# Redesigning a Nanobody Interface Against a Monooxygenase Domain, Variant by Variant

The surface covered here is a greasy patch with charged residues around it, formed by helices, a strand and a connecting loop. It belongs to the antibiotic biosynthesis monooxygenase domain protein of Leadbettera azotonutricia. The binder is a nanobody, a single antibody domain that reaches its target mainly through three loops, CDR1, CDR2 and CDR3. Every structure and every change in binding described below was computed by a model; none was measured. Residues are numbered sequentially along each chain.

Target sequence: MKPCSCLLYLFSMLIRYNTAITLIRKDYMVKVIATNYLNPDKAKDAEPIFRELIAATRKEKGCIEYRLFKKNGEPGVYVFIEEWESQPILDKHMASEHFTRLIPQIDKFKIKDMGVQILEEFK

Starting nanobody sequence: QVQLVESGGGLVQAGGSLRLSCAASGFISSSAVMRWYRQAPGKEREWVAAITRRGGSTYYADSVKGRFTISRDNAKNTVYLQMNSLKPEDTAVYYCNVFNLTNANRYKSYWGQGTQVTVSA

The two are predicted to dock like this:
């Protein structure tokens, strides 16, 4: 048995394993629309909390876009338009210190659960 | 519908250890984030640790880093908090939280009723 033959077999196995892992973990950009439904009478009190969340979130690695909009004609409705480099990065955002601290504070103003649309770009 | 039940709390001397468990029933999305919070008497509830369900990535408050370990068993829908080197300042009611993506495409927080941890000097 030649040492080169064993090495080529092992190297081939390592290449195939790494390729399969790469393909399985192929990450796509993730577009998110998150709609927050707040009590219109109290929604202004949540705005400083939103500002802190936005500032901290924009510093996260892999945050491509994080913008908050007031929905015209619907007092108390605030819409995040977000983009993240991958799903694992979005998962990390939702486990971050600022998210885990600030979201429960915003939740106190909500009149219903946050609506979420996770979108894939049509190409 | 998600329900959370914490267990494993109790009385322990400073320097000791406890392991908290939180058993979840109902549908838990792979996108869920599982968390521990605590609340001492007269204080606001504070975040302690988080773990992502999909990737198992862990995050800790500075006050517990190096002493506490969060883990999960997705097959049992259970999250754990191993608490080592406990201090009297760790005395609190500990709450399990799951931030879950529901089948109606909404993120919802679910809270347990809490388990008491008391650390004596």
């Amino acid at each position: 048995m030649k040492p080169c033959s064993c090495l080529l077999y092992l190297f081939s196995m390592l290449i195939r394993y790494n390729t399969a892992i790469t393909l399985i973990r192929k990450d796509y950009m993730v577009k998110v629309i998150a709609t927050n439904y707040l009590n219109p009478d109290k929604a202004k009190d949540a705005e400083p909390i939103f500002r802190e969340l936005i500032a901290a979130t924009r510093k996260e690695k892999g945050c491509i876009e994080y913008r908050l909009f007031k929905k015209n004609g619907e007092p108390g409705v605030y819409v995040f338009i977000e983009e993240w480099e991958s799903q694992p990065i979005l998962d990390k955002h939702m486990a971050s210190e600022h998210f885990t601290r600030l979201i429960p504070q915003i939740d106190k103003f909500k009149i219903k659960d946050m609506g979420v649309q996770i979108l894939e770009e049509f190409k | 519908q998600v329900q959370l039940v914490e267990s494993g709390g109790g009385l322990v001397q400073a320097g000791g250890s406890l392991r908290l468990s939180c058993a979840a029933s109902g549908f838990i999305s792979s996108s869920a984030v599982m968390r521990w919070y605590r609340q001492a008497p007269g204080k606001e509830r504070e975040w302690v640790a988080a773990i992502t369900r999909r990737g198992g990535s862990t995050y800790y408050a500075d006050s517990v880093k190096g002493r506490f370990t969060i883990s999960r068993d997705n097959a049992k829908n259970t999250v754990y908090l191993q608490m080592n080197s406990l201090k009297p300042e760790d005395t609190a009611v500990y709450y399990c939280n799951v931030f879950n993506l529901t089948n109606a495409n909404r993120y919802k927080s679910y809270w347990g009723q809490g388990t008491q941890v008391t650390v004596s000097a």

In the starting model, binder Val33 (CDR1), Ala50 (CDR2) and Phe99 (CDR3) lay over the target's Met94, Ala95 and Phe99. Binder Arg54 (CDR2) formed a salt bridge with target Asp91. At the far end of CDR3, Asn105 to Lys108 ran along target residues Asp113 to Val116. This design was the first parent sequence.

1. The first variant carried R54Y + N105I + R106I, one replacement in CDR2 and two in CDR3. It was much less likely to bind, by the model, and the parent sequence was kept. Arg54 had paired with target Asp91, Asn105 had shared a backbone-to-backbone hydrogen bond with Val116, and Arg106 had bonded to the backbone of Asp113. The model could not place the variant reliably, so no new contacts can be read. Loss of two positive charges near acidic residues may have contributed.

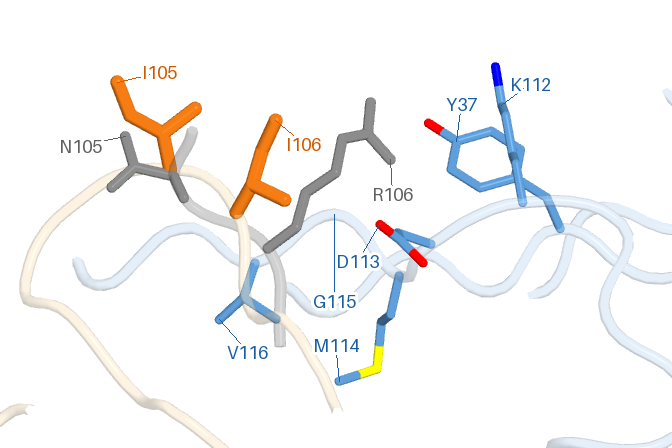
Close-up of R106I and N105I in CDR3, with the old side chains in gray, the new ones in orange and target residues including Lys112, Asp113, Met114 and Val116 in blue. Dashes in these pictures mark polar contacts in a single prediction; a bond that most other predictions lack is treated as absent in the text.

2. The next variant combined N105G + Y107M + S109D, all in CDR3. Predicted affinity was about unchanged, and the parent sequence stayed in place. Gly105 kept the backbone-to-backbone bond with target Val116, which does not depend on a side chain. Met107 still covered Met94, Met114 and Val116, as Tyr107 had; both side chains are large enough to cover nonpolar neighbors. Asp109 came near target Asp107, a like charge, while binder Ser31 gained a hydrogen bond to Gln87.

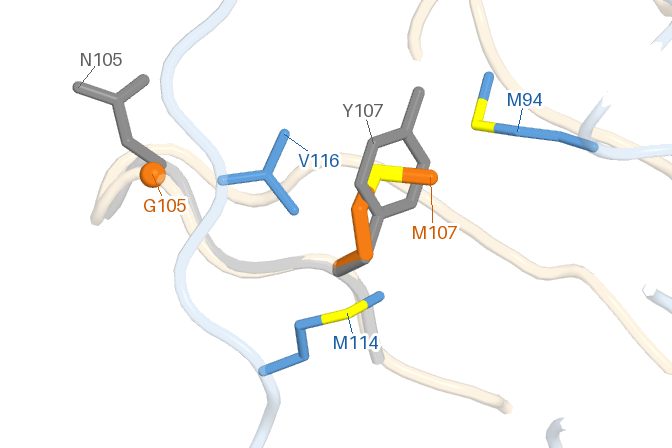
Close-up of Y107M and N105G beside target Met94, Met114 and Val116.

3. S31G + R35F + L101P altered two positions in CDR1 and one in CDR3. The variant was expected to reduce affinity greatly, so the parent sequence was retained. Arg35 had rested on target Thr100, while Ser31 and Leu101 had made only marginal contact. No dependable placement emerged for the variant. The modest contacts lost do not explain so large a fall, and the three replacements cannot be separated.

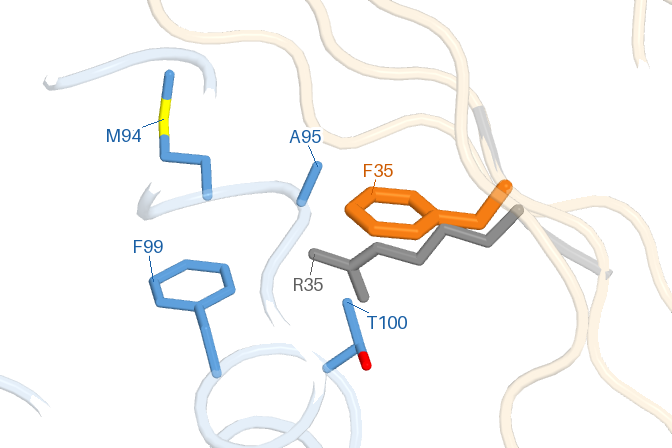
Close-up of R35F in CDR1 near target Met94, Ala95, Phe99 and Thr100.

4. R35K + A50P + T58A changed one CDR1 position and two in CDR2. Predicted affinity was far higher, and all three replacements passed into the new parent sequence. Arg35 had lain against target Thr100; Lys35 instead hydrogen-bonded to the backbone of Met94. Pro50 kept the contact with Ala95 and added Thr100, perhaps because its side chain is larger than alanine's. Position 58 had no steady target contact before or after. Credit cannot be divided among the three.

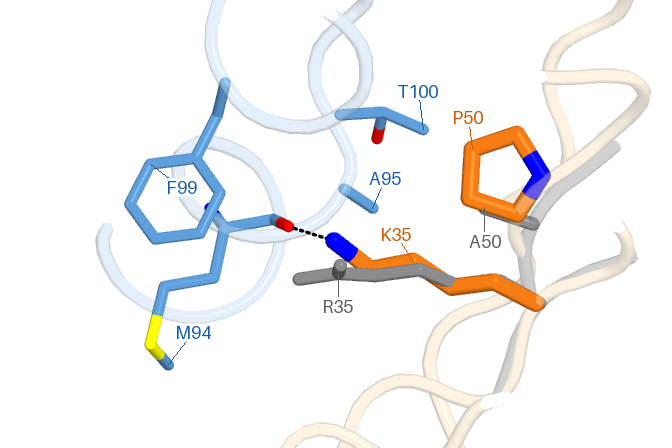
Close-up of R35K and A50P against target Met94, Ala95, Phe99 and Thr100.

5. In K35R + P50A + R54N, two positions returned to their starting residues and a third, in CDR2, was new. By the model, this variant was much less likely to bind, and the parent sequence was unchanged. Arg35 went back to Thr100 and lost the bond to the backbone of Met94, while Ala50 touched only Ala95. Asn54 had no steady target contact where Arg54 had paired with Asp91, as expected of a side chain without charge. Each loss may have contributed.

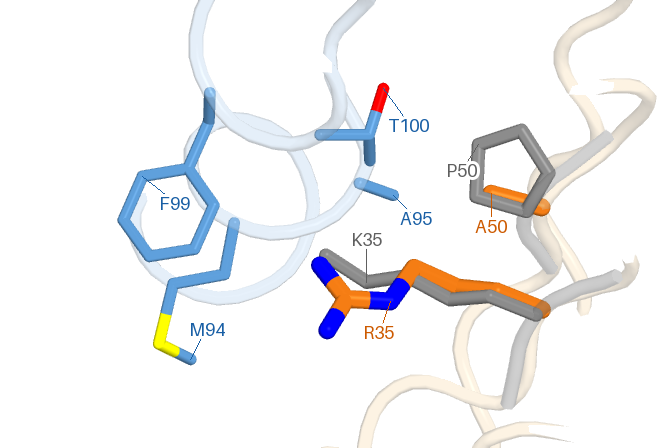
Close-up of K35R and P50A beside target Met94, Ala95 and Thr100.

6. G55D was a single replacement in CDR2. It was expected to enhance affinity, and Asp55 joined the parent sequence. Gly55 had made no steady contact with the target; Asp55 formed a salt bridge with target Lys92. Opposite charges offer a simple likely reason. Binder Lys35 also came to rest on Thr100.

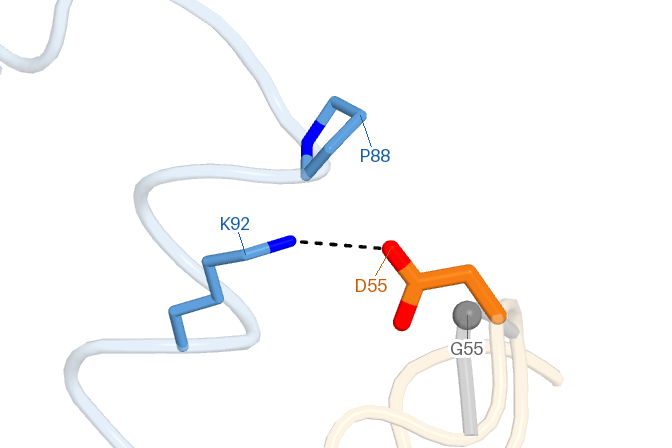
Close-up of G55D in CDR2, with target Pro88 and Lys92.

7. S31L + T52F + R54H placed one replacement in CDR1 and two in CDR2. Predicted affinity was far lower, and the parent sequence carried on. Ser31 had sat at the margin of the interface, Thr52 had lain against target Asp91, and Arg54 had held its salt bridge with the same residue. The variant had no reliable placement. Two bulky nonpolar side chains near a charged part of the target may fit poorly, but the cause cannot be isolated.

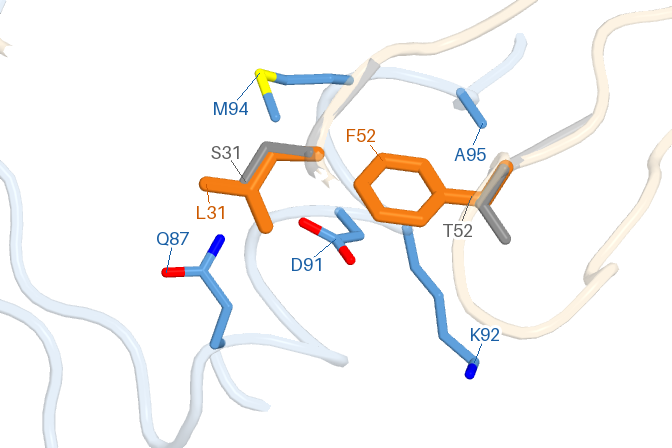
Close-up of S31L and T52F, with the variant laid onto the earlier design's pose near target Gln87, Asp91, Lys92 and Met94.

8. F99L + R106P + Y107W were all CDR3 replacements. The model expected affinity to stay about level, and none was adopted. Leu99 covered target Met94 and Phe99 as its predecessor had. Trp107 reached more nonpolar residues, adding Val32, Leu90 and Ile118. Pro106, however, gave up Arg106's bond to the backbone of Asp113, and Asn105 lost its backbone bond to Val116. These gains and losses may have offset one another.

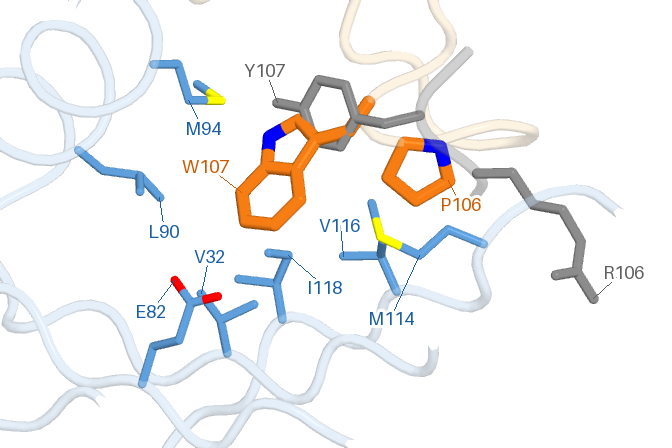
Close-up of Y107W and R106P near target Val32, Leu90, Met94, Met114 and Ile118.

9. K35G + Y59F + S109L spanned all three loops. The variant was less likely to bind, by the model, so the parent sequence stood. Lys35 had bonded to Thr100 and to the backbone of Met94; Gly35, with no side chain to offer, held neither. Phe59 still lay on Ala95, and Leu109 gained contact with Pro104 and Asp107. The loss at position 35 is a plausible cause, though not an isolated one.

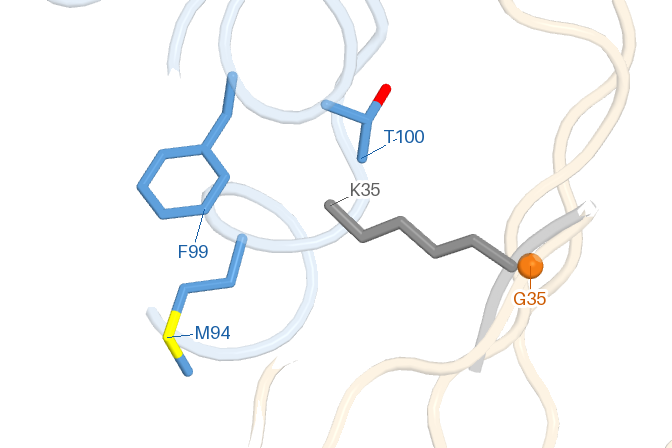
Close-up of K35G in CDR1 beside target Met94, Phe99 and Thr100.

10. R106H was tested alone in CDR3. Predicted affinity barely moved, and Arg106 was kept. Arg106 had bonded to the backbone of target Asp113, although it also sat near the like-charged Lys112. His106 lost that bond but still covered Asp113, Met114 and Gly115. The retained contact may account for the small effect.

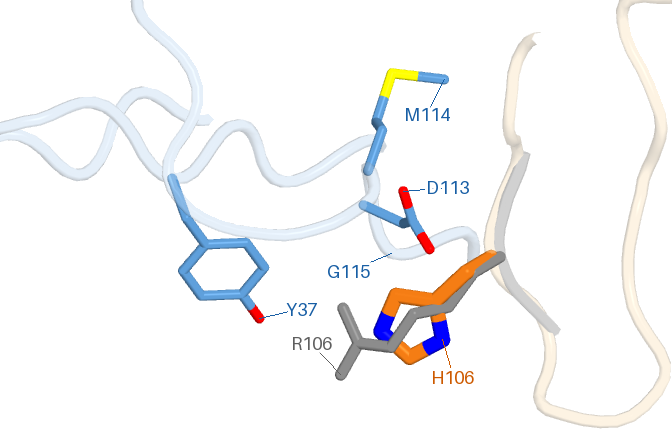
Close-up of R106H near target Asp113, Met114 and Gly115.

11. S31T + N105W + Y107L joined one CDR1 replacement to two in CDR3. A large reduction in affinity was expected, and the parent sequence remained. Thr31 stayed marginal, and Trp105 kept the backbone bond to Val116 while adding contact with Ile118. Leu107 kept its backbone bond to Met114 but no longer covered Met94 or Val116. That lost cover may matter, yet it seems too little to explain the whole fall.

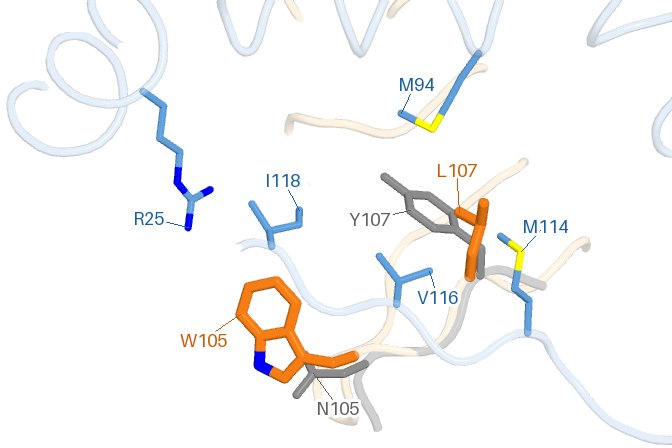
Close-up of Y107L and N105W near target Met94, Met114, Val116 and Ile118.

12. Y107L was then tried by itself. Predicted affinity was lower, and Tyr107 stayed. Here Leu107 retained contact with target Met94, Met114 and Val116, along with the backbone bond to Met114. The only recorded loss was Arg106's contact with Met114. The contacts therefore do not really explain the result, although the replacement itself is responsible for it.

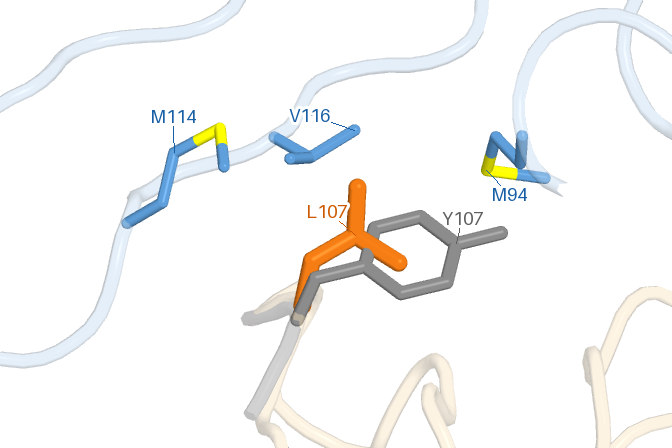
Close-up of Y107L beside target Met94, Met114 and Val116.

13. P50A was another single replacement, in CDR2. The variant was less likely to bind, by the model, and Pro50 was retained. Pro50 had covered target Ala95 and Thr100; the smaller Ala50 reached only Ala95. Elsewhere, Lys35 lost its bond to Thr100 and Asn105 its backbone bond to Val116, while Tyr107 gained a bond to Gln87. Reduced cover at Thr100 is a reasonable explanation.

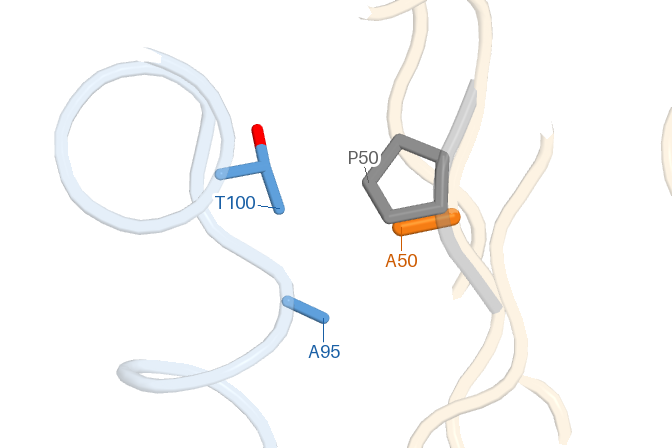
Close-up of P50A against target Ala95 and Thr100.

14. S30D + Y107R + K108Y changed one CDR1 position and two in CDR3. The model expected enhanced affinity, and all three replacements entered the parent sequence. Asp30 was as marginal as Ser30. Tyr107 had covered Met94, Met114 and Val116; Arg107 instead formed a salt bridge with Asp113. Tyr108 lay on Met114 and Val116 and bonded to their backbones, where Lys108 had touched only Asp113. Binder Leu101 also settled onto Met94, Val116 and Ile118. The new charge pairing and nonpolar cover may both have helped.

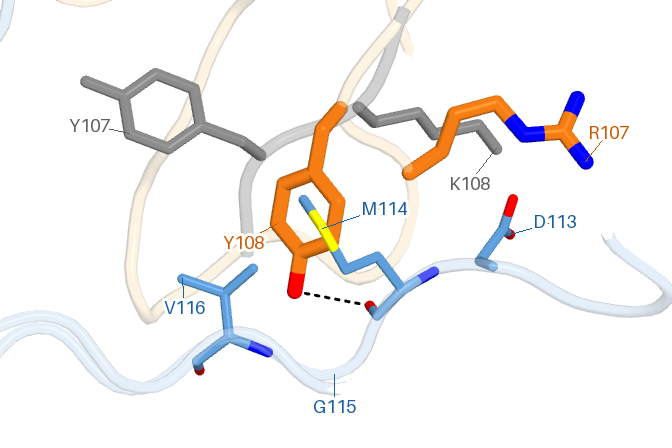
Close-up of Y107R and K108Y, with the old binder laid onto the new pose near target Asp113, Met114 and Val116.

15. V33L + S57R + L101V touched each of the three loops once. Predicted affinity was far lower, and the parent sequence was kept. The whole binder settled in a different pose. Leu33 moved from Met94 and Ala95 to Thr100, Arg57 bonded to Thr100, and Val101 kept Met94 but lost Val116 and Ile118. With the pose shifted, no single replacement can be blamed.

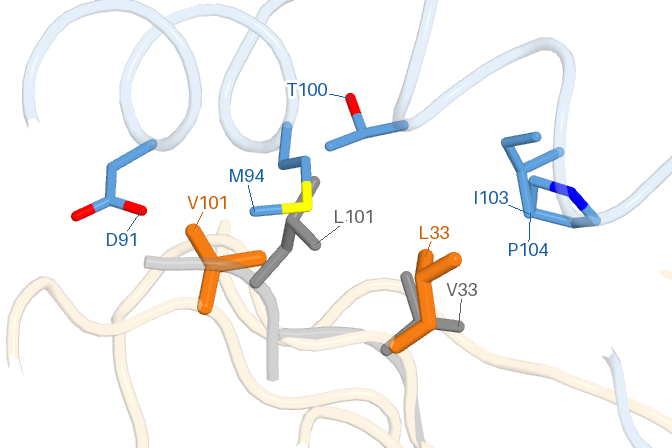
Close-up of L101V and V33L, with the old binder laid onto the new pose near target Met94, Thr100, Ile103 and Pro104.

16. D55S + F99K + Y108T replaced one CDR2 residue and two in CDR3. The variant was much less likely to bind, by the model, and the parent sequence was unchanged. Asp55 had paired with Lys92, Phe99 had covered Met94 and Phe99 of the target, and Tyr108 had bridged Met114 and Val116. No trustworthy placement was found. A charged lysine facing a nonpolar patch is one likely problem among three.

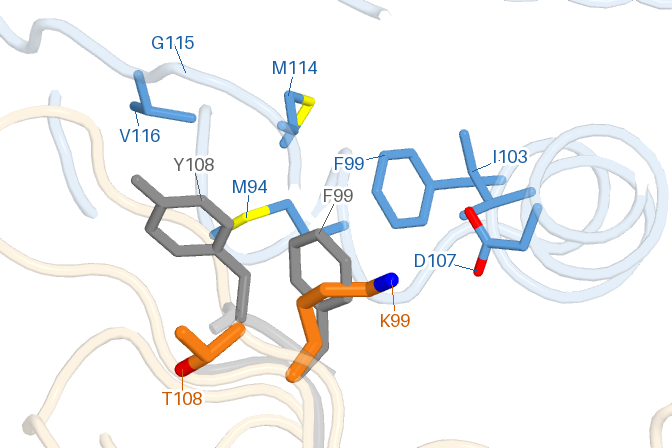
Close-up of F99K and Y108T, with the variant laid onto the earlier design's pose near target Met94, Phe99, Met114 and Val116.

The best design overall was therefore the variant of paragraph 14, with predicted affinity far above that of the starting nanobody.

Final nanobody sequence: QVQLVESGGGLVQAGGSLRLSCAASGFISDSAVMKWYRQAPGKEREWVAPITRRDGSAYYADSVKGRFTISRDNAKNTVYLQMNSLKPEDTAVYYCNVFNLTNANRRYSYWGQGTQVTVSA

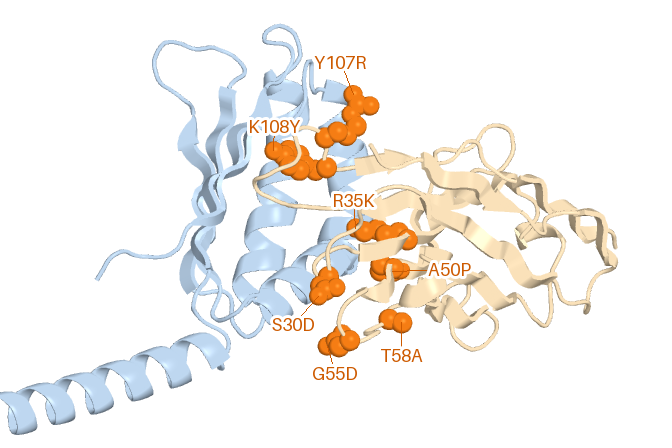
The whole final complex, with the target in pale blue, the binder in pale orange and the side chains that differ from the start as orange spheres.

**What this target wants from a binder**

The predictions favor a nonpolar center with matched charges around it. The clearest evidence comes from single replacements: Pro50 was favored over alanine beside Ala95 and Thr100, and Asp55 over glycine beside Lys92. Lysine at position 35 is supported less directly, since its changes always came in company, but it suits the Met94 backbone and Thr100.

Arg54 appears well matched to Asp91; every variant that replaced it fared much worse, though never alone. At position 99, a nonpolar side chain is favored over Met94 and Phe99: leucine was tolerated in company, while lysine appeared in a failed group. Val33 and Leu101 also cover the nonpolar center, and groups that altered them did poorly.

At the end of CDR3, Arg107 facing Asp113 and Tyr108 on Met114 and Val116 were favored as part of one group. Position 107 depends on its surroundings, since methionine and tryptophan held level in company, whereas leucine alone did worse. Position 106 is more forgiving, as histidine alone changed little.

The predictions advise against removing the charges that face Asp91 and Lys92, trimming Pro50, or placing a charge against the Met94 and Phe99 patch. Whether any of these designs truly binds remains to be tested.